# Nanobody swaps against ribosomal silencing factor RsfS

The target is ribosomal silencing factor RsfS from an unclassified Geomicrobium.

Target sequence: MNNKELLKVAVQAADGKNAQNLMALDMKGISILADYFIIGHGGSVKQVQAIANEVKSMAEKAGAEVKRMEGYQEGRWVLVDLGDVVAHIFHEEDRLYYNIEKLWGEADQVEISQMLA

Starting nanobody, numbered sequentially along the chain: QVKLEESGGGLVQAGGSLRLSCAASGRTFSVKIMGWFRQTPGKERELVAAIATSYGITHYADSVKGRFTISRDNAKSTVYLQMNSLKPEDTAVYYCAAFAVGRGEPYWGPGTQVTVSS

Structure prediction before any mutation:
């Protein structure tokens, strides 16, 4: 499975659990470890956990190795490492207040609308 | 828990330089982003610069691009902010912040004053 196919799996999984403000970032040339990030949020700890679990589950079903999932129990910032794709799922309150994804604001956004169709 | 300790603040004339340091100690495994925020009286803390600890990716506020450089010491849990070409509007309390996976709020340092005189 190539990195774009994995990105699509992760995006569709997060969207399937109603991740809000979902975006994908092209990290090639910025990070040597990952090709894409996805960033989204949920409005509750339970929703953040559901989004992260779906990303993990759908990636596994597609044959990808889920290298790690960190922060799941707390549900405020969950990191799901799929190798070429890393998902960052935030709680809405923290995302809006700290806006820490600005760290990656120089990365080009990947158009994901076709992945959601 | 994670403790942060800043150093390197002080009084400097416009056009001068300072280097801030932030040492992190404790359970730092989950810290993925460290950075510097600054605050002037009556305003909220604003992000100045940040660095991803695993990837080395950096981000700068527009107001400091080209003048400030954030870096990390590979041998220590320490980040630095090199501040060059300082201007009076850079005067603020500078706070180190550590963002850990799982947490909503960052860990904060106690802050260090930077005062730039004209």
């Amino acid at each position: 499975m190539n990195n774009k196919e994995l990105l699509k799996v992760a995006v569709q999984a997060a969207d399937g659990k109603n991740a809000q403000n979902l975006m994908a970032l092209d990290m090639k040339g910025i990070s040597i470890l990952a090709d894409y990030f996805i960033i989204g949020h949920g409005g509750s700890v339970k929703q953040v956990q559901a989004i992260a679990n779906e990303v993990k589950s759908m990636a596994e079903k597609a044959g990808a190795e889920v290298k790690r999932m960190e922060g799941y129990q707390e549900g405020r910032w969950v990191l799901v490492d799929l190798g070429d794709v890393v998902a960052h799922i935030f709680h809405e309150e923290d995302r809006l207040y700290y806006n820490i994804e600005k760290l990656w604001g120089e990365a080009d956004q990947v158009e994901i609308s076709q992945m959601l169709a | 828990q994670v403790k942060l300790e800043e150093s390197g603040g002080g009084l400097v004339q416009a056009g001068g330089s300072l280097r801030l340091s932030c040492a992190a100690s404790g359970r730092t495994f989950s810290v993925k982003i460290m950075g510097w925020f600054r605050q002037t009286p009556g305003k909220e803390r604003e992000l100045v610069a940040a660095i991803a600890t695993s990837y080395g990716i950096t981000h700068y506020a527009d107001s400091v691009k080209g003048r400030f450089t954030i870096s990390r010491d590979n041998a220590k849990s320490t980040v630095y902010l090199q501040m060059n070409s300082l201007k009076p509007e850079d005067t603020a309390v500078y706070y180190c912040a550590a963002f850990a996976v799982g947490r909503g709020e960052p860990y904060w340092g106690p802050g260090t004053q930077v005062t730039v005189s004209s």

All structures here are computer models of the binder with its target, and the binding outcomes are predicted from them, not measured.

## Round 1: G104P

With the starting nanobody as the reference, what does proline at CDR3 position 104 do?

Prediction: Affinity decreases, and the reference stands. Binder Gly104 lies at the fringe of the target's Arg76, Asp94 and Tyr98, while the proline variant cannot be placed reliably. Glycine permits backbone angles that proline forbids, so the loop may need that freedom.

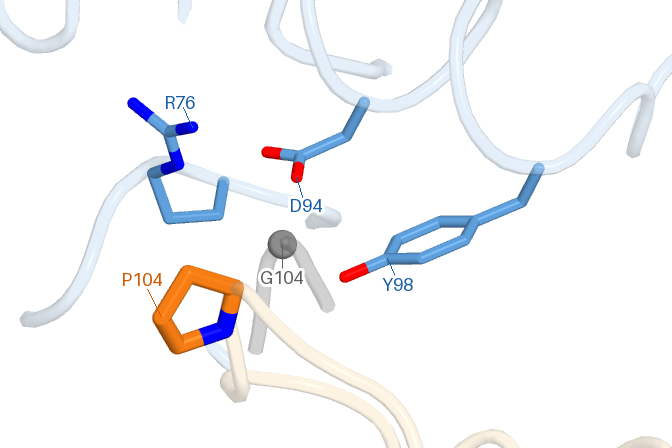
G104P near target Arg76, Asp94 and Tyr98, with the old side chain gray, the new one orange and target residues blue. In every panel, a dashed line is a polar contact in that particular model; the text counts only contacts that most of the models share.

## Round 2: F99L and G102S

How does the binder fare with these two CDR3 swaps?

Prediction: The pair is very damaging and is dropped. In the reference, binder Phe99 rests against target Tyr98 and Ile100, and Gly102 makes a backbone-to-backbone hydrogen bond with target Trp77. The variant has no dependable binding geometry. Leucine gives up the aromatic ring and serine restricts the backbone, and either could be responsible.

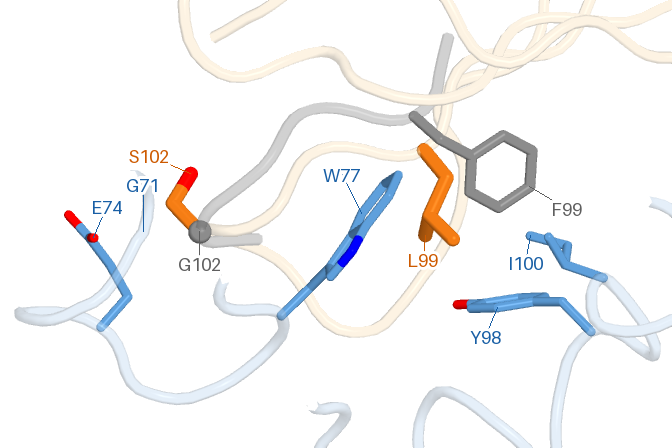
F99L and G102S with target Gly71, Glu74, Trp77, Tyr98 and Ile100.

## Round 3: I33T, F99R and G102P

What follows from threonine in CDR1 together with arginine and proline in CDR3?

Prediction: Affinity decreases sharply, so none is kept. Binder Ile33 normally touches target Trp77, Ile100 and Leu103, a hydrophobic patch that Phe99 also borders. The variant's placement is uncertain. Threonine and arginine would bring polarity and charge to this patch, and Pro102 lacks a backbone NH for hydrogen bonding, but their effects cannot be separated.

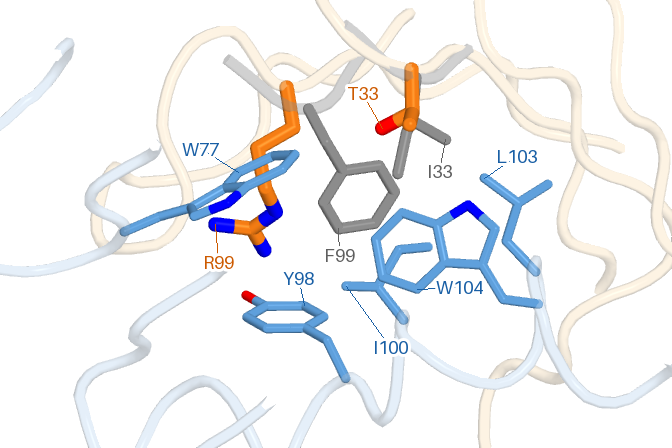
F99R and I33T overlaid on the reference pose, with target Trp77, Tyr98, Ile100, Leu103 and Trp104.

## Round 4: F99I

What happens when isoleucine alone replaces binder Phe99?

Prediction: The swap is damaging, and the starting design remains the reference. The phenyl ring lies against target Tyr98 and Ile100, whereas the isoleucine variant finds no trustworthy pose. With the rest of the binder as it is now, a smaller, branched side chain may cover that surface too poorly.

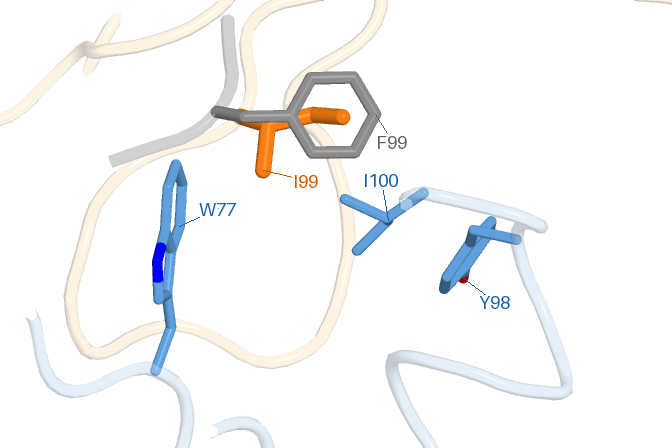
F99I beside target Trp77, Tyr98 and Ile100.

## Round 5: K32R, I57L and E105H

What is the effect of one swap in each CDR?

Prediction: Affinity increases, and this variant becomes the reference. Like the lysine before it, binder Arg32 forms a salt bridge with target Glu70 and leans on Trp77, despite the nearby positive charge of Arg68. Leu57 retains target Ile30 and Trp104 and adds Leu103. His105 touches target Tyr98, as the glutamate did, and binder Tyr55 gains target Met27 and Ile30. Broader hydrophobic contact may help, though no single swap can take the credit.

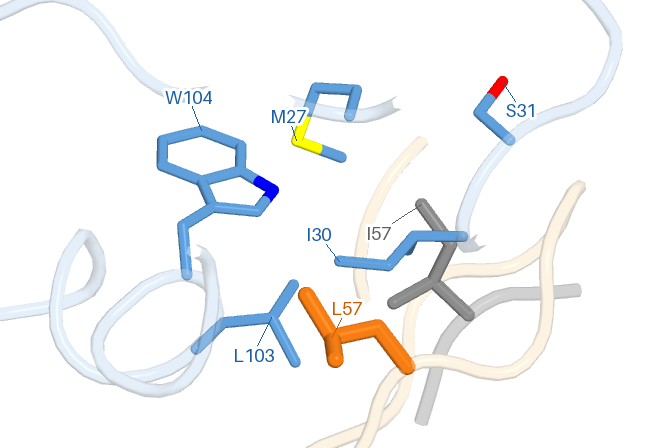
I57L among target Met27, Ile30, Ser31, Leu103 and Trp104.

## Round 6: L57I and G104R

How does isoleucine at CDR2 position 57 combine with arginine at CDR3 position 104?

Prediction: The combination is highly damaging and is discarded. Binder Leu57 had touched target Ile30, Leu103 and Trp104, but the variant has no reliable position on the target. Since the starting design accommodates Ile57, suspicion leans toward Arg104, which would put bulk and positive charge near target Arg76. The pair does not prove this.

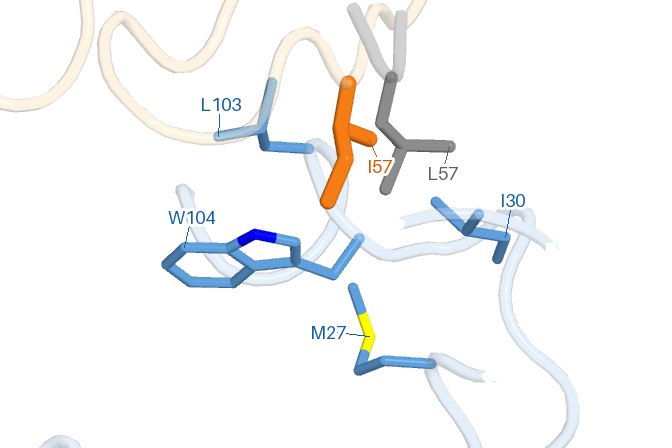
L57I with target Met27, Ile30, Leu103 and Trp104.

## Round 7: F29S and V101I

What comes of serine at CDR1 position 29 and isoleucine at CDR3 position 101?

Prediction: The pair is advantageous, and both swaps enter the reference. Neither phenylalanine nor serine at binder position 29 makes lasting contact with the target. Ile101 meets the same target strand residues as valine: Glu70, Trp77 and Leu79. These unchanged contacts do not explain the gain.

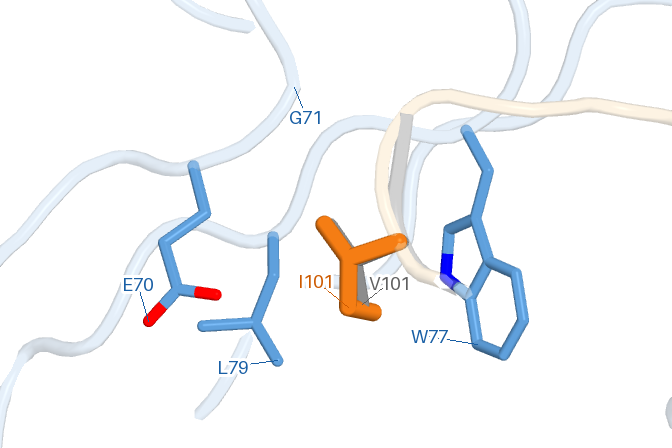
V101I facing target Glu70, Gly71, Trp77 and Leu79.

## Round 8: T58M and I101H

What do methionine in CDR2 and histidine in CDR3 do together?

Prediction: Affinity decreases steeply, leaving the reference unchanged. Binder Thr58 only grazes target Leu103, while Ile101 sits against target Glu70, Trp77 and Leu79. The modeled complex becomes uncertain after the swaps. A flat, polar histidine may suit that largely nonpolar site poorly, although methionine could contribute too.

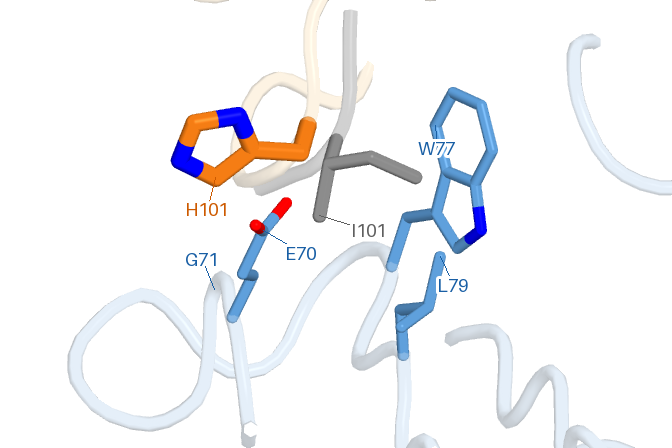
I101H with target Glu70, Gly71, Trp77 and Leu79.

## Round 9: A52G and G104L

How does the design respond to glycine at CDR2 position 52 and leucine at CDR3 position 104?

Prediction: These swaps are strongly damaging and are not retained. Binder position 52 skims target Leu103 either way. Leu104 makes real contact with target Arg76, Glu93 and Leu96, but other interactions shift. Binder Phe99 trades target Tyr98 for Leu96, and Tyr55 gains target Leu33 while losing Ile30 and a hydrogen bond to Trp104. The added contacts seem to come at the expense of the overall fit.

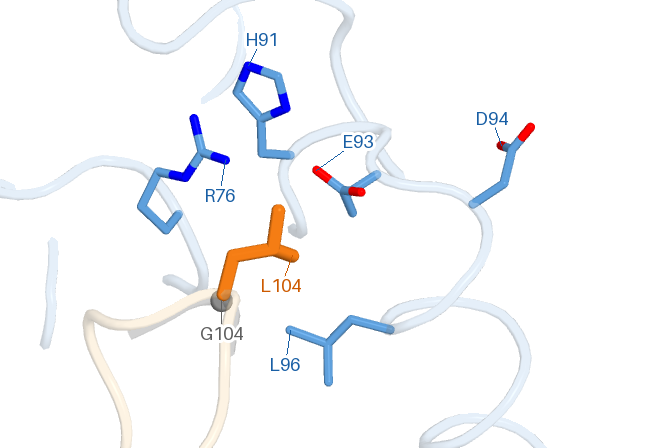
G104L near target Arg76, His91, Glu93, Asp94 and Leu96.

## Round 10: R32V and G102H

What is expected from valine at CDR1 position 32 with histidine at CDR3 position 102?

Prediction: A large decrease in affinity, so the reference holds. No dependable pose emerges. Valine cannot reproduce binder Arg32's salt bridge to target Glu70, and histidine adds bulk where Gly102 bonds to the backbone of target Trp77. Either could unsettle the binder along these target strands.

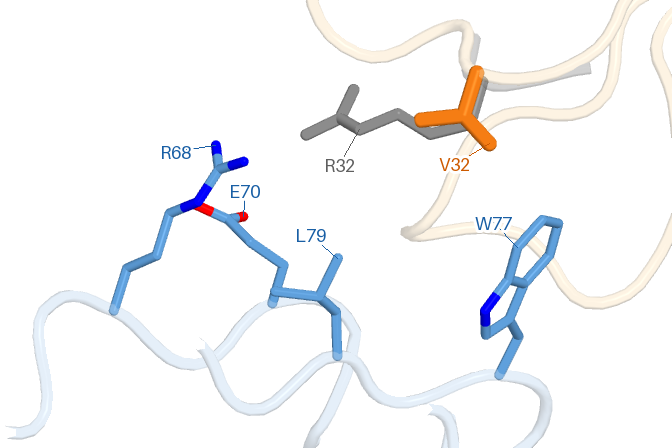
R32V with target Arg68, Glu70, Trp77 and Leu79.

## Round 11: A50Y

What does tyrosine do in place of binder Ala50 in CDR2?

Prediction: Affinity increases, and Tyr50 joins the reference. Alanine hardly reaches target Leu103. Tyrosine extends to touch target Ile100 and forms a hydrogen bond with the backbone of target Tyr98. This swap is made alone, so the gain belongs to it, probably because one side chain supplies both a nonpolar ring and a polar tip to this helical region.

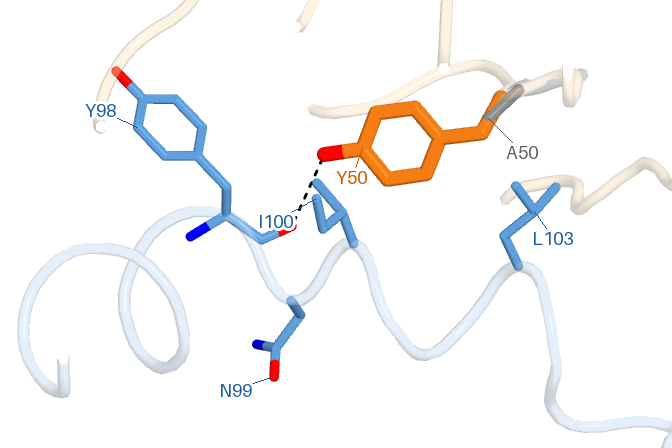
A50Y beside target Tyr98, Asn99, Ile100 and Leu103.

## Round 12: R32L, L57M and T58P

How do leucine in CDR1 and methionine and proline in CDR2 affect the binder?

Prediction: The trio is severely damaging and is set aside. Binder Leu32 still touches target Trp77 but has no salt bridge to Glu70. Met57 leaves target Ile30, Leu103 and Trp104 for Glu106, and Pro58 makes no persistent contact.

Binder Tyr50 gains target Leu103 and a hydrogen bond to the Asn99 backbone but loses Ile100. Binder Ile33 loses target Trp77, and Tyr55 its hydrogen bond to target Trp104. The harm appears to be spread across the interface.

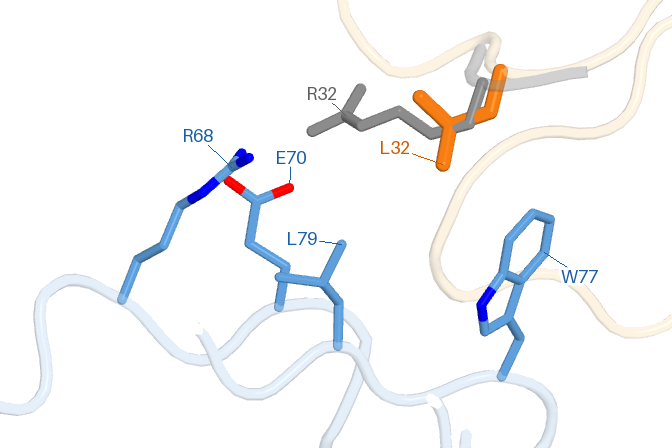
R32L with target Arg68, Glu70, Trp77 and Leu79.

## Round 13: I101V

What happens when CDR3 position 101 returns to valine?

Prediction: The swap is tolerated, with affinity about the same, and the reference keeps Ile101. Both side chains touch target Glu70, Trp77 and Leu79. The site seems to accept either branched hydrophobic residue, which cautions against crediting isoleucine's extra carbon for the gain in round 7.

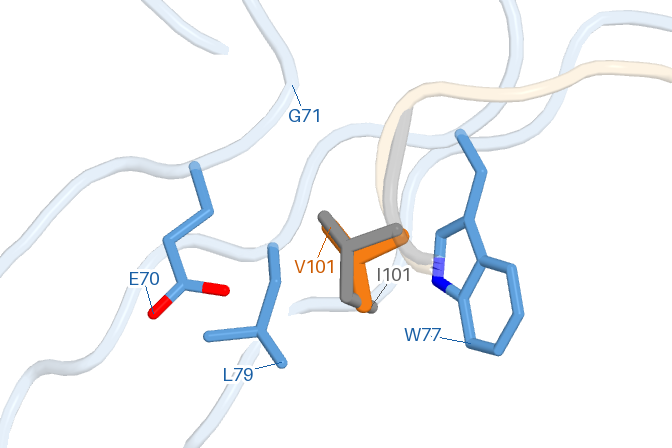
I101V facing target Glu70, Gly71, Trp77 and Leu79.

## Round 14: Y55Q and F99I

What results from glutamine at CDR2 position 55 with isoleucine at CDR3 position 99?

Prediction: Affinity increases, and both swaps are carried forward. Binder Tyr55 had touched target Ser31 and Phe37 and hydrogen-bonded to Trp104. Gln55 instead bonds to Ser31 and lies against Ser31 and Leu33 in a target loop. At binder position 99, contact moves from target Tyr98 and Ile100 to Trp77.

Binder Gly102 adds a backbone hydrogen bond with target Arg76, His105 also meets Arg76, and Tyr50 reaches target Leu103, while Leu57 loses Leu103 and Trp104. F99I alone is predicted to be damaging in round 4, so either its effect depends on the surrounding swaps or Gln55 outweighs its cost.

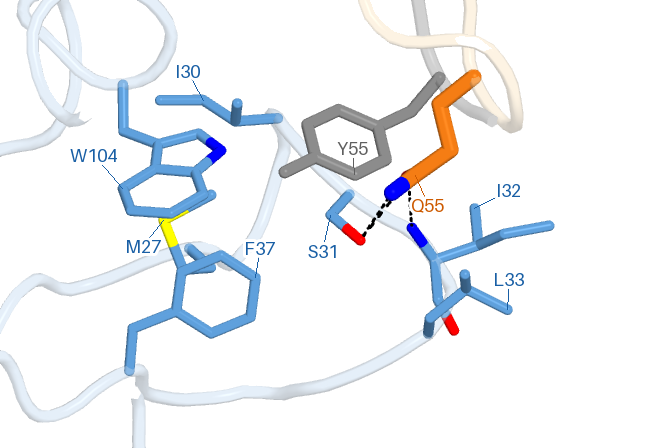
Y55Q among target Met27, Ile30, Ser31, Ile32, Leu33, Phe37 and Trp104.

## Round 15: I33V, Y50R and I101P

How does the binder fare with valine in CDR1, arginine in CDR2 and proline in CDR3?

Prediction: Affinity decreases greatly, and the reference stays. Binder Val33 keeps target Leu103 but loses Trp77 and Ile100. Arg50 bonds to the backbone of target Tyr98 and Asn99 and touches Leu103, yet also loses Ile100. Pro101 keeps isoleucine's partners.

Binder Ile99 picks up target Ile100, but framework Phe37 loses target Tyr98, Gln55 its bond to target Ser31, and His105 its contact with target Arg76. Extra hydrogen bonding at position 50 apparently cannot offset these losses.

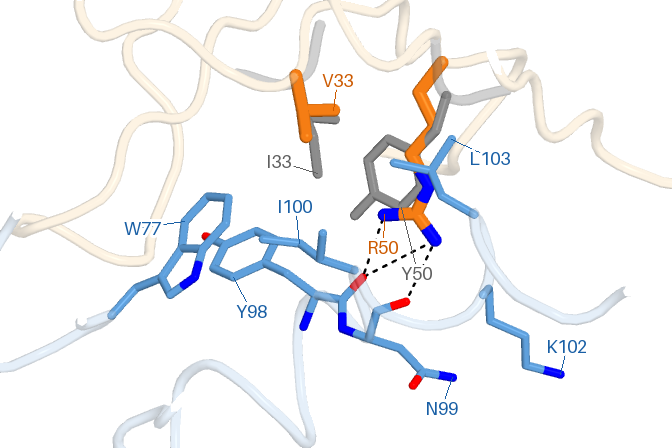
Y50R and I33V with target Trp77, Tyr98, Asn99, Ile100, Lys102 and Leu103.

## Round 16: H105L

What does leucine do in place of binder His105 in CDR3?

Prediction: This single swap is very damaging, so histidine stays. His105 touches target Arg76, Asp94 and Tyr98 and forms a hydrogen bond with Asp94. Leucine retains only Tyr98. A purely nonpolar side chain is probably a poor match for the charged residues here.

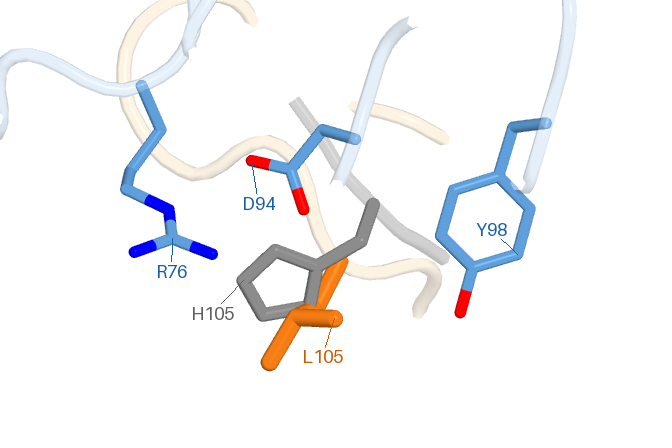
H105L beside target Arg76, Asp94 and Tyr98.

## Round 17: R32G, R103K and G104S

What follows from glycine in CDR1 with lysine and serine in CDR3?

Prediction: Affinity decreases markedly, and all three are dropped. The variant cannot be positioned with confidence. Glycine removes the binder side chain that meets target Glu70 and Trp77. Binder Arg103 and Gly104 have only glancing contacts around target Arg76 and Asp94, so the lost salt bridge is a plausible cause, though serine may also reshape CDR3.

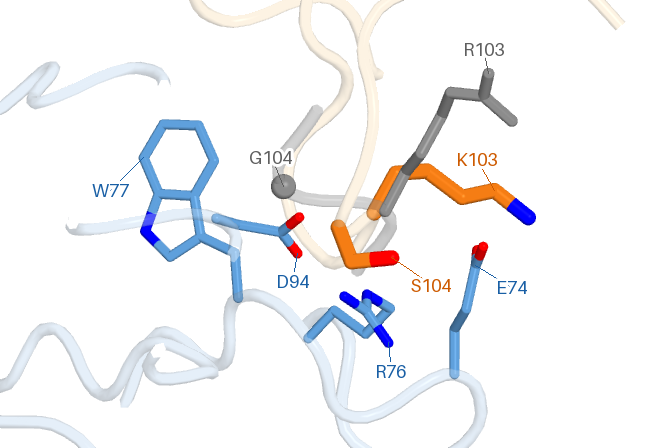
G104S and R103K overlaid on the reference pose, with target Glu74, Arg76, Trp77 and Asp94.

## Round 18: R32F

What is the effect of phenylalanine alone at CDR1 position 32?

Prediction: The swap is highly damaging, and the binder keeps Arg32. The variant yields no credible pose. A phenyl ring could in principle lie against target Trp77, but it cannot pair with Glu70. This isolated swap suggests that the positive charge matters, consistent with the variants carrying valine, leucine or glycine here.

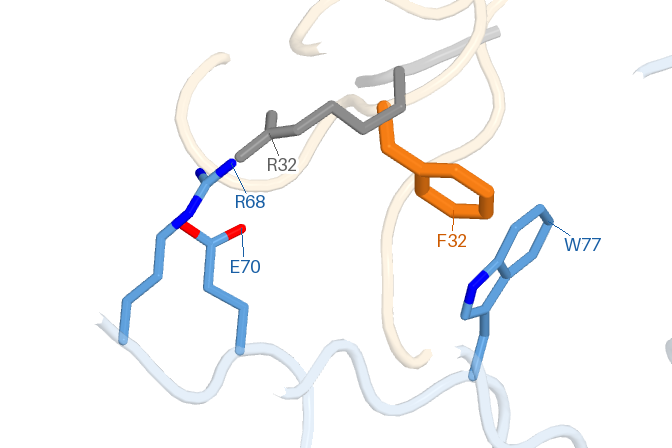
R32F with target Arg68, Glu70 and Trp77.

## Round 19: Y50V and S54Y

What happens when CDR2 takes valine at position 50 and tyrosine at position 54?

Prediction: Affinity decreases substantially, and the reference is unchanged. Binder Val50 touches target Leu103 but loses Ile100 and the hydrogen bond to the Tyr98 backbone. Tyr54, like serine, makes no stable contact. Binder Arg103 gains a backbone hydrogen bond to target Glu74, while Gln55 loses its bond to target Ser31 and His105 loses target Arg76. Valine's short reach is the likelier cause, given round 11.

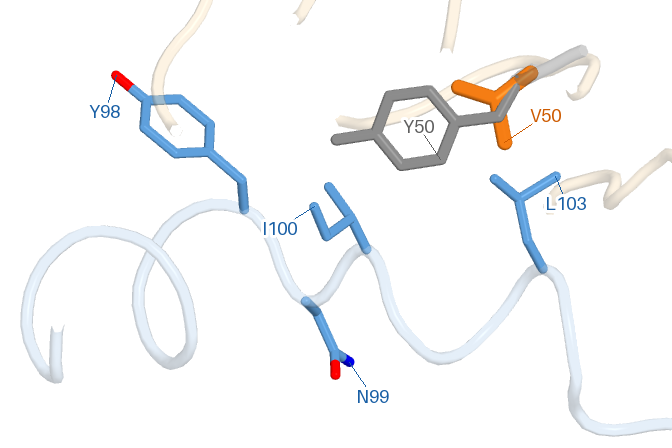
Y50V beside target Tyr98, Asn99, Ile100 and Leu103.

## The resulting design

The best design is the reference from round 14, carrying F29S, K32R, A50Y, Y55Q, I57L, F99I, V101I and E105H. Its predicted affinity is far higher than that of the starting nanobody, and its interface is modeled with confidence.

Final sequence: QVKLEESGGGLVQAGGSLRLSCAASGRTSSVRIMGWFRQTPGKERELVAYIATSQGLTHYADSVKGRFTISRDNAKSTVYLQMNSLKPEDTAVYYCAAIAIGRGHPYWGPGTQVTVSS

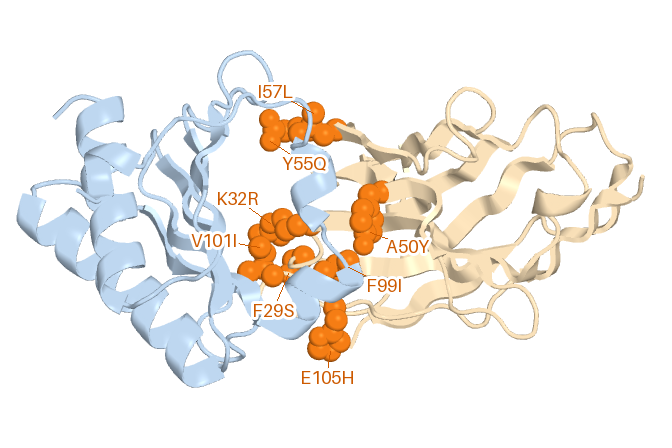
The whole final complex, with the target pale blue, the binder pale orange and side chains that differ from the start as orange spheres.

## What RsfS wants from a binder

Around target Trp77, the predictions favor a long, positive side chain at binder position 32 to pair with Glu70, and branched hydrophobic residues at 33 and 101. Valine and isoleucine serve about equally at 101. Gly102 lets the binder backbone bond to target Arg76 and Trp77.

Along the target's helices, they favor Tyr50, which covers Ile100 and Leu103 while bonding to the Tyr98 backbone, and His105, which bonds to Asp94. Binder Phe37 and Pro106 also meet target Tyr98, and His59 meets target Lys102 and Leu103. At the target loop, the best design places Gln55 by Ser31 and Leu57 against Ile30. These two, like Ile99, are supported only in combination with other swaps.

The predictions argue against removing the charge at binder position 32, putting leucine at 105, or giving up Tyr50's reach to target Ile100. They also favor leaving Gly102 and Gly104 alone, since every variant replacing either is predicted to lose affinity, although only G104P is tested by itself.